The surface covered by this nanobody is a patch of β-strands and adjoining loops, where glutamates lie among methionines, isoleucines, a serine and a tyrosine. It belongs to the gamma subunit of bacterial glutaconyl-CoA decarboxylase, and the sequence shown may be just one domain of that protein.

Target sequence: MSMEITAPMPGKIAGITVSVGNQVKEEDEVIIMDAMKMEISVYAPGAGTVKEIKVKVGDSVNEGQVLAILE

Starting nanobody sequence: EVQLVESGGGLVQPGGSLRLSCAASGFPINKYVMSWVRQAPGKGLEWIGRISTKGVKRYNPSLKSLVTISRDNSKNTLYLQMNSLRAEDTATYYCAREDQIKVGLAYWGQGTTVTVSS

Structure prediction before any mutation:
């Protein structure tokens, strides 16, 4: 079962802390965003393996936009 | 019962250095992303930087040459080293903890005041 990692608010991708194939656990940091004049973490919603990363550093994203897929 | 207490502020001369401490209680400091933020008198908040659960540090680009964030897990304490201080670095400095459920910085200390003046 796949899980989507989505942006919690509009912002810009500042960093990606995982690669395709990495194993993550619930609440692991996956992506760092520039938002609200700071850098904030986007966390894994559950355990899984990173299947796809849909964004790159520098991308502007909207709230709810899918950033990565876990399987 | 999460509590963050900053200390180490005071008066320093321009060009000086200062290390601020943030003593955490109620949680292990290495299990959360921790940040430093400051507020100069009459100004808005300015983010300084953060340290991740894995120890990866990221800084506000305008401040990165002047500051270093570190932590000591055995003392459950976060640090901010500041060098080459200028009058514009006069501010109240806060440590804060990210909330993994709510976006942003959920828990804040009371702050410690740094005054840079000759």
């Amino acid at each position: 079962m796949s899980m989507e990692i989505t942006a919690p608010m509009p912002g810009k991708i500042a960093g990606i802390t995982v690669s395709v194939g990495n194993q993550v656990k619930e609440e692991d940091e996956v992506i760092i965003m520039d938002a609200m004049k700071m850098e904030i973490s986007v966390y894994a919603p559950g355990a899984g393996t990173v299947k796809e990363i849909k964004v790159k550093v520098g991308d502007s994203v909207n709230e709810g936009q899918v950033l990565a897929i876990l399987e | 019962e999460v509590q963050l207490v900053e200390s180490g502020g005071g008066l320093v001369q321009p060009g000086g250095s200062l290390r601020l401490s943030c003593a955490a209680s109620g949680f292990p400091i290495n299990k959360y992303v921790m940040s430093w933020v400051r507020q100069a008198p009459g100004k808005g908040l300015e983010w300084i930087g953060r340290i991740s659960t894995k120890g990866v540090k990221r800084y506000n680009p305008s401040l990165k040459s002047l500051v270093t964030i570190s932590r000591d897990n055995s003392k459950n304490t976060l640090y901010l080293q500041m060098n080459s201080l200028r009058a514009e670095d006069t501010a109240t400095y806060y440590c804060a903890r990210e909330d993994q459920i709510k976006v942003g910085l959920a828990y804040w200390g009371q702050g410690t005041t740094v005054t840079v003046s000759s």

Nothing here is measured by experiment; structures and binding effects alike are computational predictions. Numbering runs sequentially along each chain and follows no antibody scheme. Residues belong to the binder unless marked as the target's. Each trial makes one substitution in the template, meaning the best design so far, and is ranked against it.

Trial 1 puts leucine in place of Asp99 in CDR3, and predicted affinity stands below that of the template. The aspartate only grazes target Tyr43, and the leucine variant cannot be placed on the target with confidence. So slight a contact does not explain the loss, and the aspartate may matter more to the shape of its own loop. The starting design remains the template.

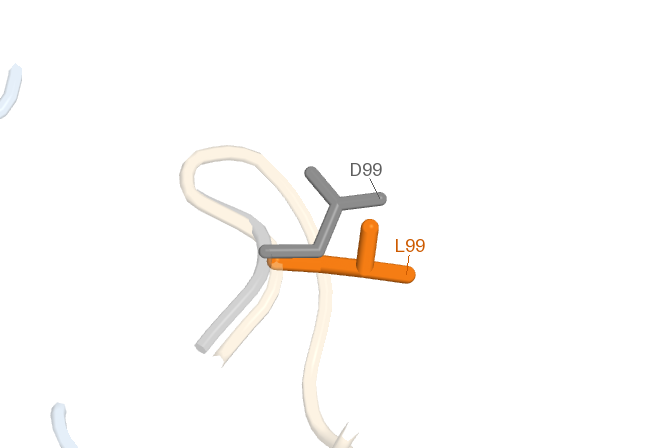
Leucine (orange) in place of Asp99 (gray), with no target residue near enough to appear in the blue used for the target in close-ups. These views use one predicted model apiece and draw its polar contacts as dashes; the discussion ignores those that don't recur across predictions.

For trial 2, lysine in place of Ile101 in CDR3, the prediction is greatly improved binding. The isoleucine has no consistent contact with the target, while the lysine just reaches target Glu27. That touch is small for so large a gain, but charges attract at a distance, and a positive side chain plausibly suits this acidic neighborhood better than a hydrophobic one. Lys101 is carried forward in the new template.

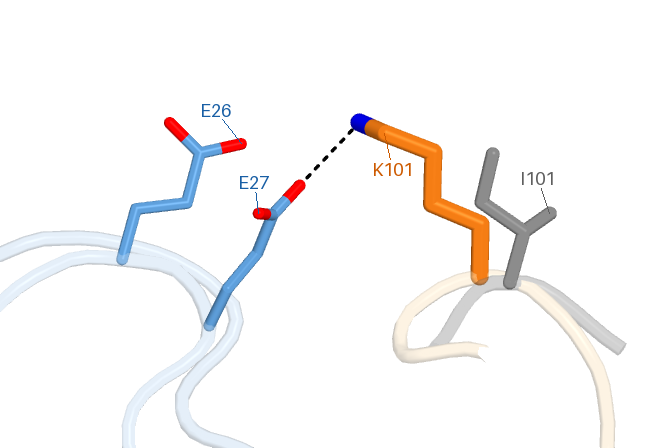
Lysine in place of Ile101, with target Glu26 and Glu27.

Trial 3, lysine in place of Gly104 in CDR3, is computed to be strongly destabilizing for binding. The glycine brushes target Ile40, whereas the lysine finds no lasting partner. Glycine fits tight spaces and allows backbone angles that other residues resist, and either property may be needed here. The template keeps it.

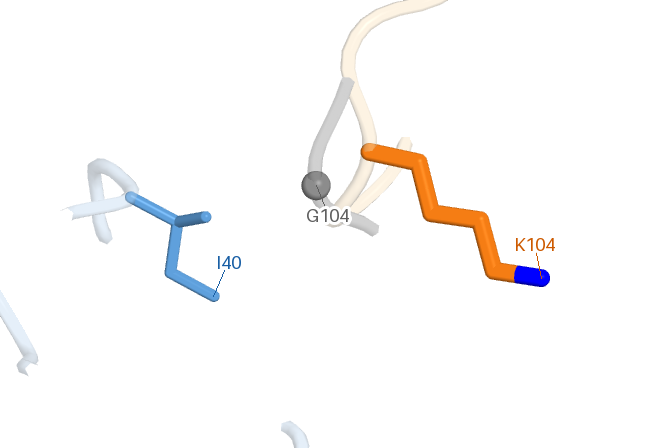
Lysine in place of Gly104, with target Ile40.

According to the prediction for trial 4, phenylalanine in place of Leu105 makes the binder much worse at holding the target. Both side chains rest against target Met38 from this CDR3 position, so the contacts alone do not account for the difference. A flat, rigid ring may fit around the methionine less well than the smaller leucine, which stays.

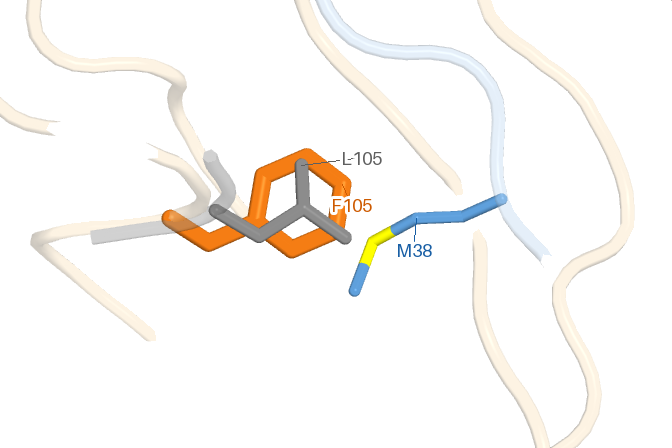
Phenylalanine in place of Leu105, with target Met38.

Trial 5, tryptophan in place of Val33 in CDR1, leaves predicted affinity sharply diminished. The valine lies at the fringe of target Glu29, Ser41 and Tyr43, and with tryptophan no reliable bound arrangement emerges. The bulky indole probably crowds this polar patch, a reminder that a light contact need not mean spare room. Val33 is retained.

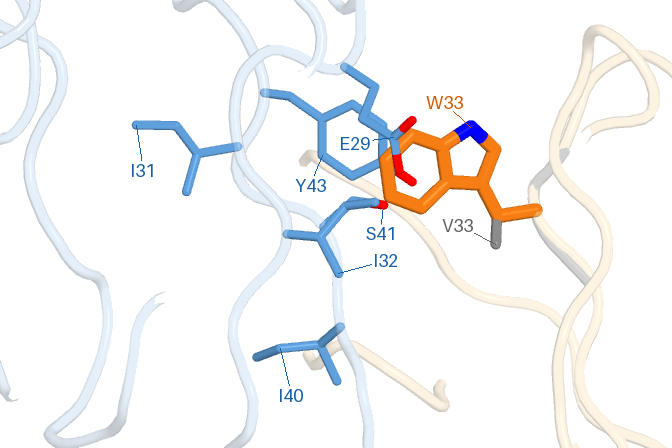
Tryptophan in place of Val33, laid onto the template's pose, with target residues including Glu29, Ser41 and Tyr43.

When trial 6 introduces leucine in place of Arg50 in CDR2, modelled binding is greatly weakened. The arginine forms a salt bridge with target Glu29, lies against target Ile32 and hydrogen-bonds to target Ser41. The variant's position on the target is uncertain, but leucine can supply neither charge nor side-chain hydrogen bonds, which is the likely cost. The template is unchanged.

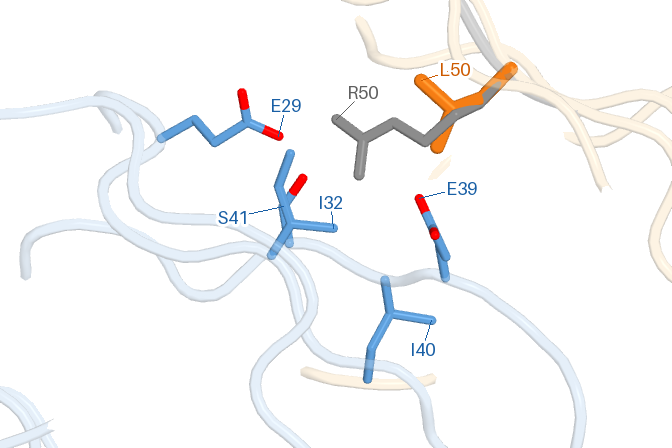
Leucine in place of Arg50, laid onto the template's pose, with target residues including Glu29, Ile32 and Ser41.

With asparagine in place of Arg50 in trial 7, predicted affinity stands far below the template's. Again no dependable complex is obtained. Asparagine can form hydrogen bonds, but it is short and neutral, so polarity alone seems unable to replace an arginine that spans target Glu29, Ile32 and Ser41. Arg50 stays.

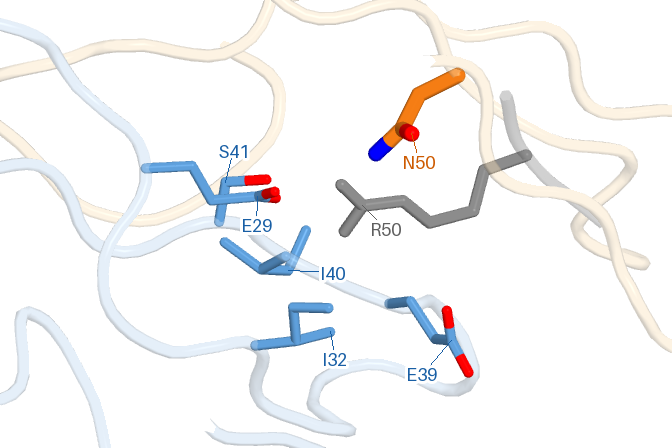
Asparagine in place of Arg50, with target residues including Glu29, Ile32 and Ser41.

For trial 8, phenylalanine in place of Arg58 in CDR2, the prediction is severely impaired binding. This arginine hydrogen-bonds to the backbone of target Ala14, leans on target Ile32 and Glu39, and pairs its charge with that glutamate. The variant has no well-defined placement. A ring could offer packing but none of the polar interactions, which probably explains the loss, and the substitution is dropped.

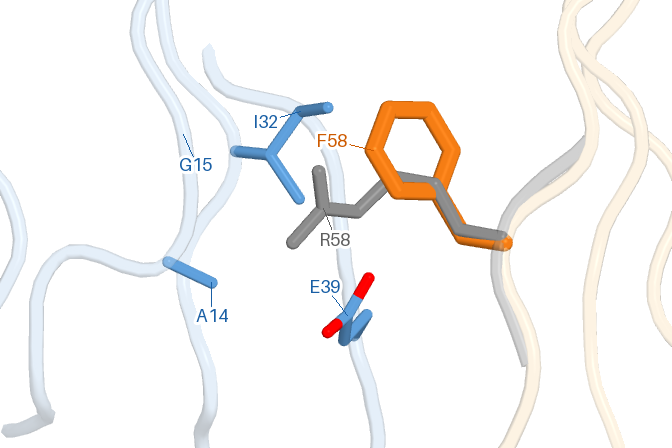
Phenylalanine in place of Arg58, laid onto the template's pose, with target Ala14, Gly15, Ile32 and Glu39.

Trial 9, histidine in place of Glu98 in CDR3, is predicted to destabilize binding heavily. The glutamate sits against target Ser41 and hydrogen-bonds to its backbone, to its side chain and to target Tyr43. With histidine, the way the partners meet is unresolved. A carboxylate can accept hydrogen bonds from several donors at once, an arrangement an imidazole is unlikely to reproduce. Glu98 is kept.

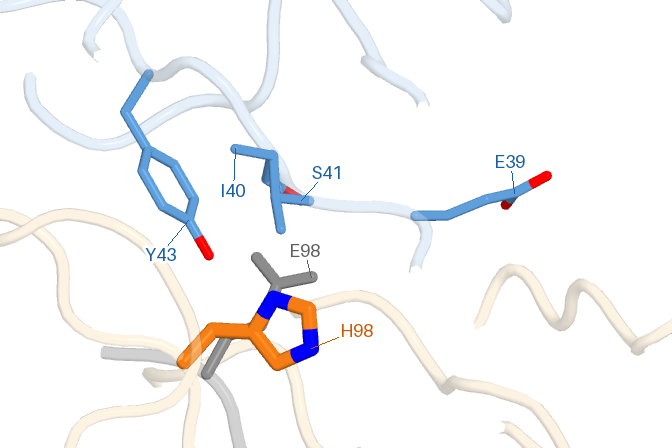
Histidine in place of Glu98, with target Glu39, Ile40, Ser41 and Tyr43.

In trial 10, the prediction is that histidine in place of Lys101 makes the binder about as good at holding the target as before. Where the lysine only skims target Glu27, the histidine presses against it and forms a hydrogen bond. Closer contact thus brings no clear gain, perhaps because it is traded for a full positive charge. Either polar partner for the glutamate appears acceptable, and the template keeps lysine.

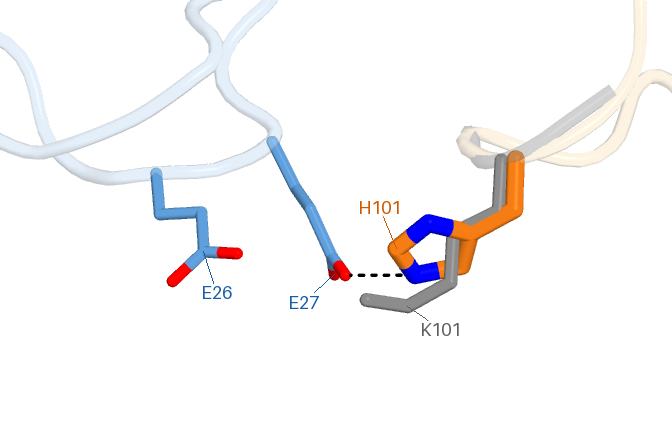
Histidine in place of Lys101, with target Glu26 and Glu27.

Trial 11, leucine in place of Glu98, leaves computed affinity greatly diminished, and the variant yields no trustworthy bound structure. Leucine is roughly the size of glutamate, but its side chain cannot hydrogen-bond to target Ser41 or Tyr43. Together with the histidine result, this suggests that the position depends on the carboxylate, which is retained.

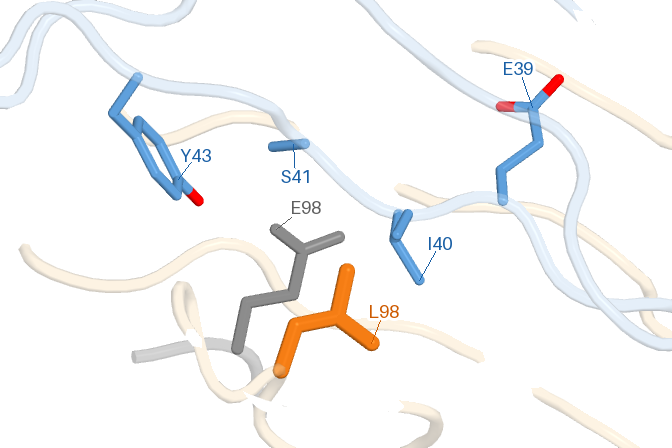
Leucine in place of Glu98, with target Glu39, Ile40, Ser41 and Tyr43.

When trial 12 introduces isoleucine in place of Gly104, predicted binding is much weakened. The isoleucine packs against target Ile40, which glycine hardly reaches, and Arg50 gains contact with target Glu39. These added contacts do not explain the loss. Since lysine also fares badly here, a side chain may strain or displace CDR3, and the glycine stays.

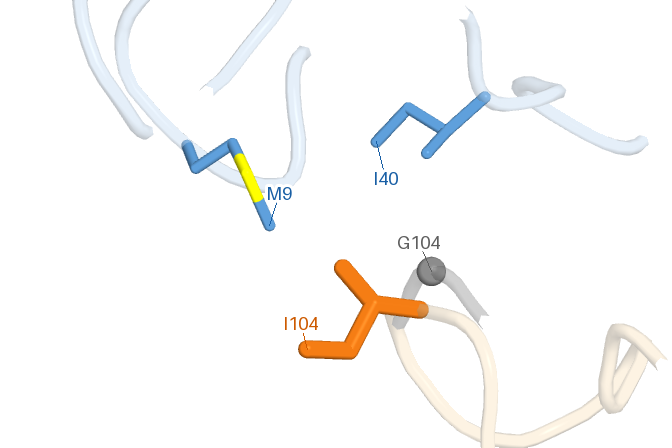
Isoleucine in place of Gly104, with target Met9 and Ile40.

After trial 13 puts methionine in place of Arg58, expected affinity stands far below that of the template. The variant cannot be positioned reliably. Methionine is long and flexible like arginine, but cannot replace the salt bridge to target Glu39 or the hydrogen bond to the backbone of target Ala14. Both nonpolar replacements therefore point to the guanidinium group as what matters, and Arg58 remains.

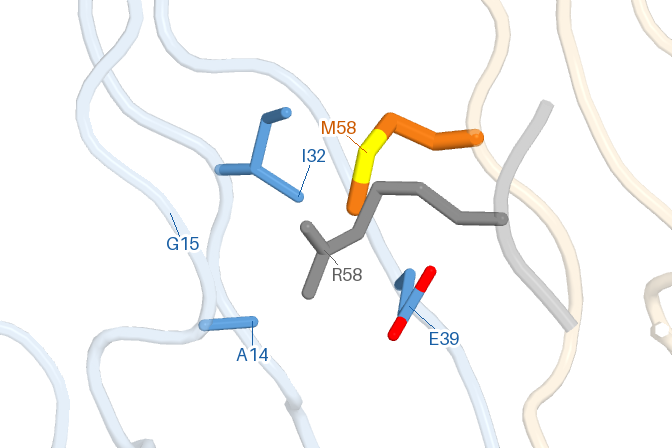
Methionine in place of Arg58, with target Ala14, Gly15, Ile32 and Glu39.

For trial 14, histidine in place of Ser52 in CDR2, the prediction is badly impaired binding. The serine makes only glancing contact with target Glu29, and the histidine variant has no convincing fit to the target. One reading is that a ring intrudes where Arg50 meets that glutamate. The template keeps serine.

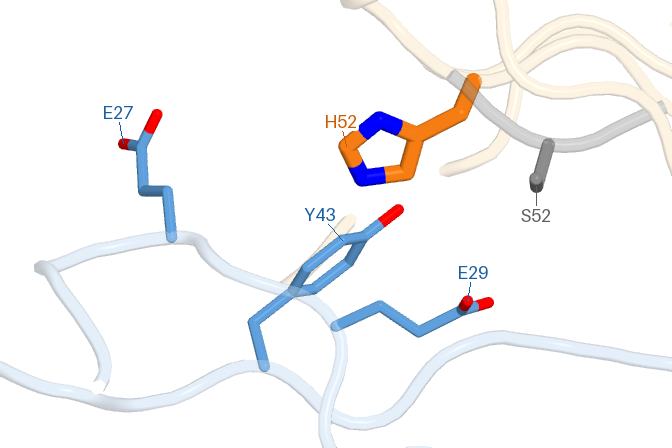
Histidine in place of Ser52, with target Glu27, Glu29 and Tyr43.

Trial 15, proline in place of Gln100 in CDR3, is computed to be stabilizing for binding. Proline lies against target Glu27 and Tyr43, as the glutamine does, and neighboring Lys101 now settles onto target Glu27 too. Because proline restricts the backbone, it may hold the loop in a shape that presents the lysine well. Pro100 joins Lys101 in the new template.

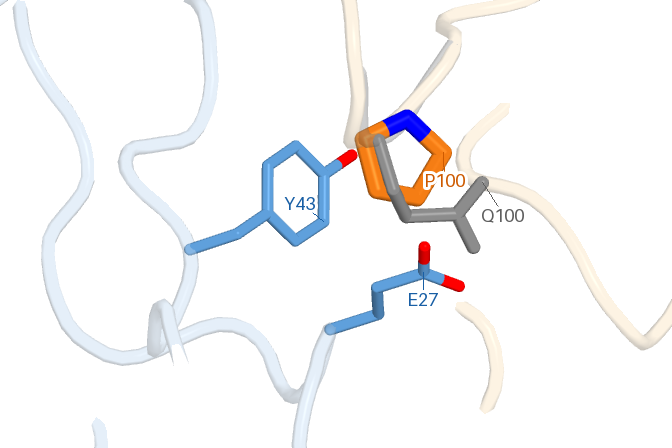
Proline in place of Gln100, with target Glu27 and Tyr43.

According to the prediction for trial 16, isoleucine in place of Asp99 makes the binder far worse at holding the target. The faint contact with target Tyr43 disappears, and Lys101 loses both its packing and the salt bridge it makes with target Glu27 in this template. As with leucine earlier, a hydrophobic residue here may disturb the loop's conformation. Asp99 stays.

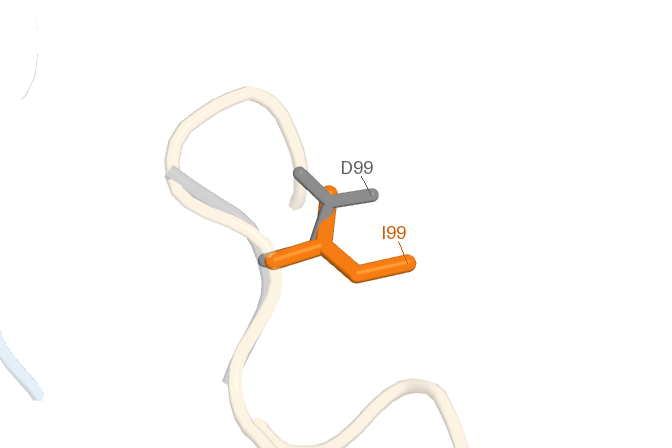
Isoleucine in place of Asp99, with no target residue close enough to be drawn.

Trial 17, phenylalanine in place of Arg50, leaves predicted affinity diminished. The ring contacts target Ile32 and Glu39 but gives up the salt bridge to target Glu29 and the hydrogen bond to target Ser41. Val33 and Thr53 now touch target Glu29, the threonine with a hydrogen bond, while Lys101 loses its packing on target Glu27. The new contacts may partly compensate, as the drop is milder than leucine or asparagine causes in the earlier template. Arginine is kept.

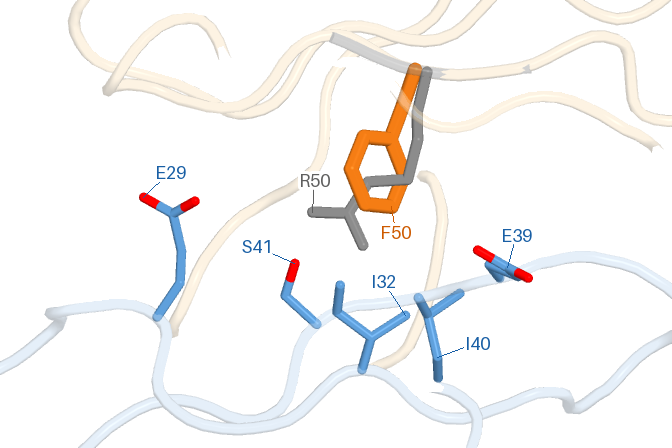
Phenylalanine in place of Arg50, with target residues including Glu29, Ile32, Glu39 and Ser41.

When trial 18 introduces arginine in place of Ser52, modelled binding is severely weakened. Unlike serine, the new arginine forms a salt bridge with target Glu29 and rests on target Ile32, but Arg50 loses those same interactions. Arg50 instead pairs with target Glu39 and lies against it and target Ile40, and Arg58 loses its hydrogen bond to the backbone of target Ala14. The added arginine seems to compete with an existing network, so it is not carried forward.

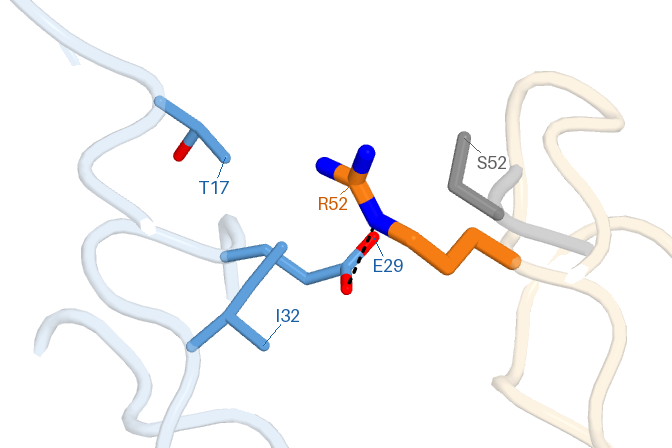
Arginine in place of Ser52, with target Thr17, Glu29 and Ile32.

With lysine in place of Pro100 in trial 19, predicted affinity stands below the template's. The new lysine still contacts target Glu27 and Tyr43, but Lys101 loses its packing and salt bridge with that glutamate. Glutamine, proline and lysine all touch the same target residues, so proline's advantage probably lies in positioning its neighbor. Pro100 stays.

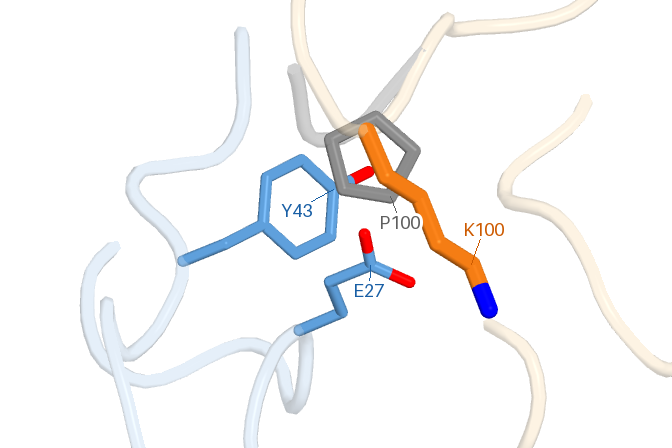
Lysine in place of Pro100, with target Glu27 and Tyr43.

The best design overall carries proline in place of Gln100 and lysine in place of Ile101. Its predicted binding ranks far above that of the start, and its interface is modelled with confidence.

Final nanobody sequence: EVQLVESGGGLVQPGGSLRLSCAASGFPINKYVMSWVRQAPGKGLEWIGRISTKGVKRYNPSLKSLVTISRDNSKNTLYLQMNSLRAEDTATYYCAREDPKKVGLAYWGQGTTVTVSS

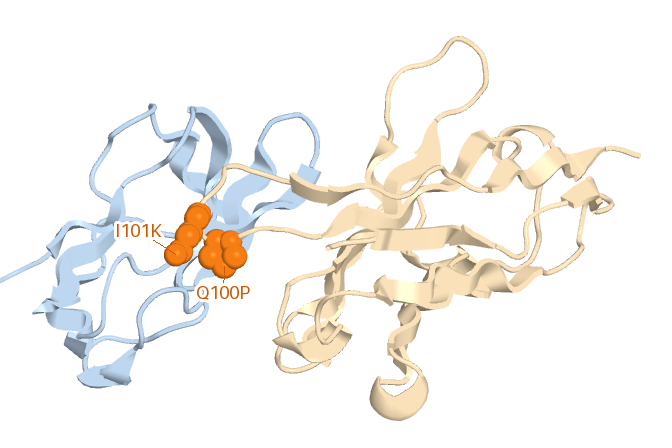
The whole final complex, with the target in pale blue, the binder in pale orange and the side chains of Pro100 and Lys101 as orange spheres.

Against this target, the predictions favor well-placed positive charges facing the glutamates: Arg50 at target Glu29, Arg58 at target Glu39 and Lys101 at target Glu27, where histidine does about as well in the template tested. They also favor a carboxylate at position 98 to hydrogen-bond with target Ser41 and Tyr43. Alongside this polar network, Leu105 and framework residues Val37, Leu45, Trp47 and Trp108 gather around target Met38, while Val103 covers target Pro8 and Met9. Of these hydrophobic positions only 105 is varied, and there leucine is preferred to phenylalanine.

In support, the predictions favor proline at 100, aspartate at 99 and glycine at 104, probably for the shape of CDR3, and small side chains at 33 and 52. They argue against removing the charges at 50, 58 and 98, making position 99 hydrophobic, or adding bulk at 33, 52, 104 and 105, even where the larger residue gains contacts of its own.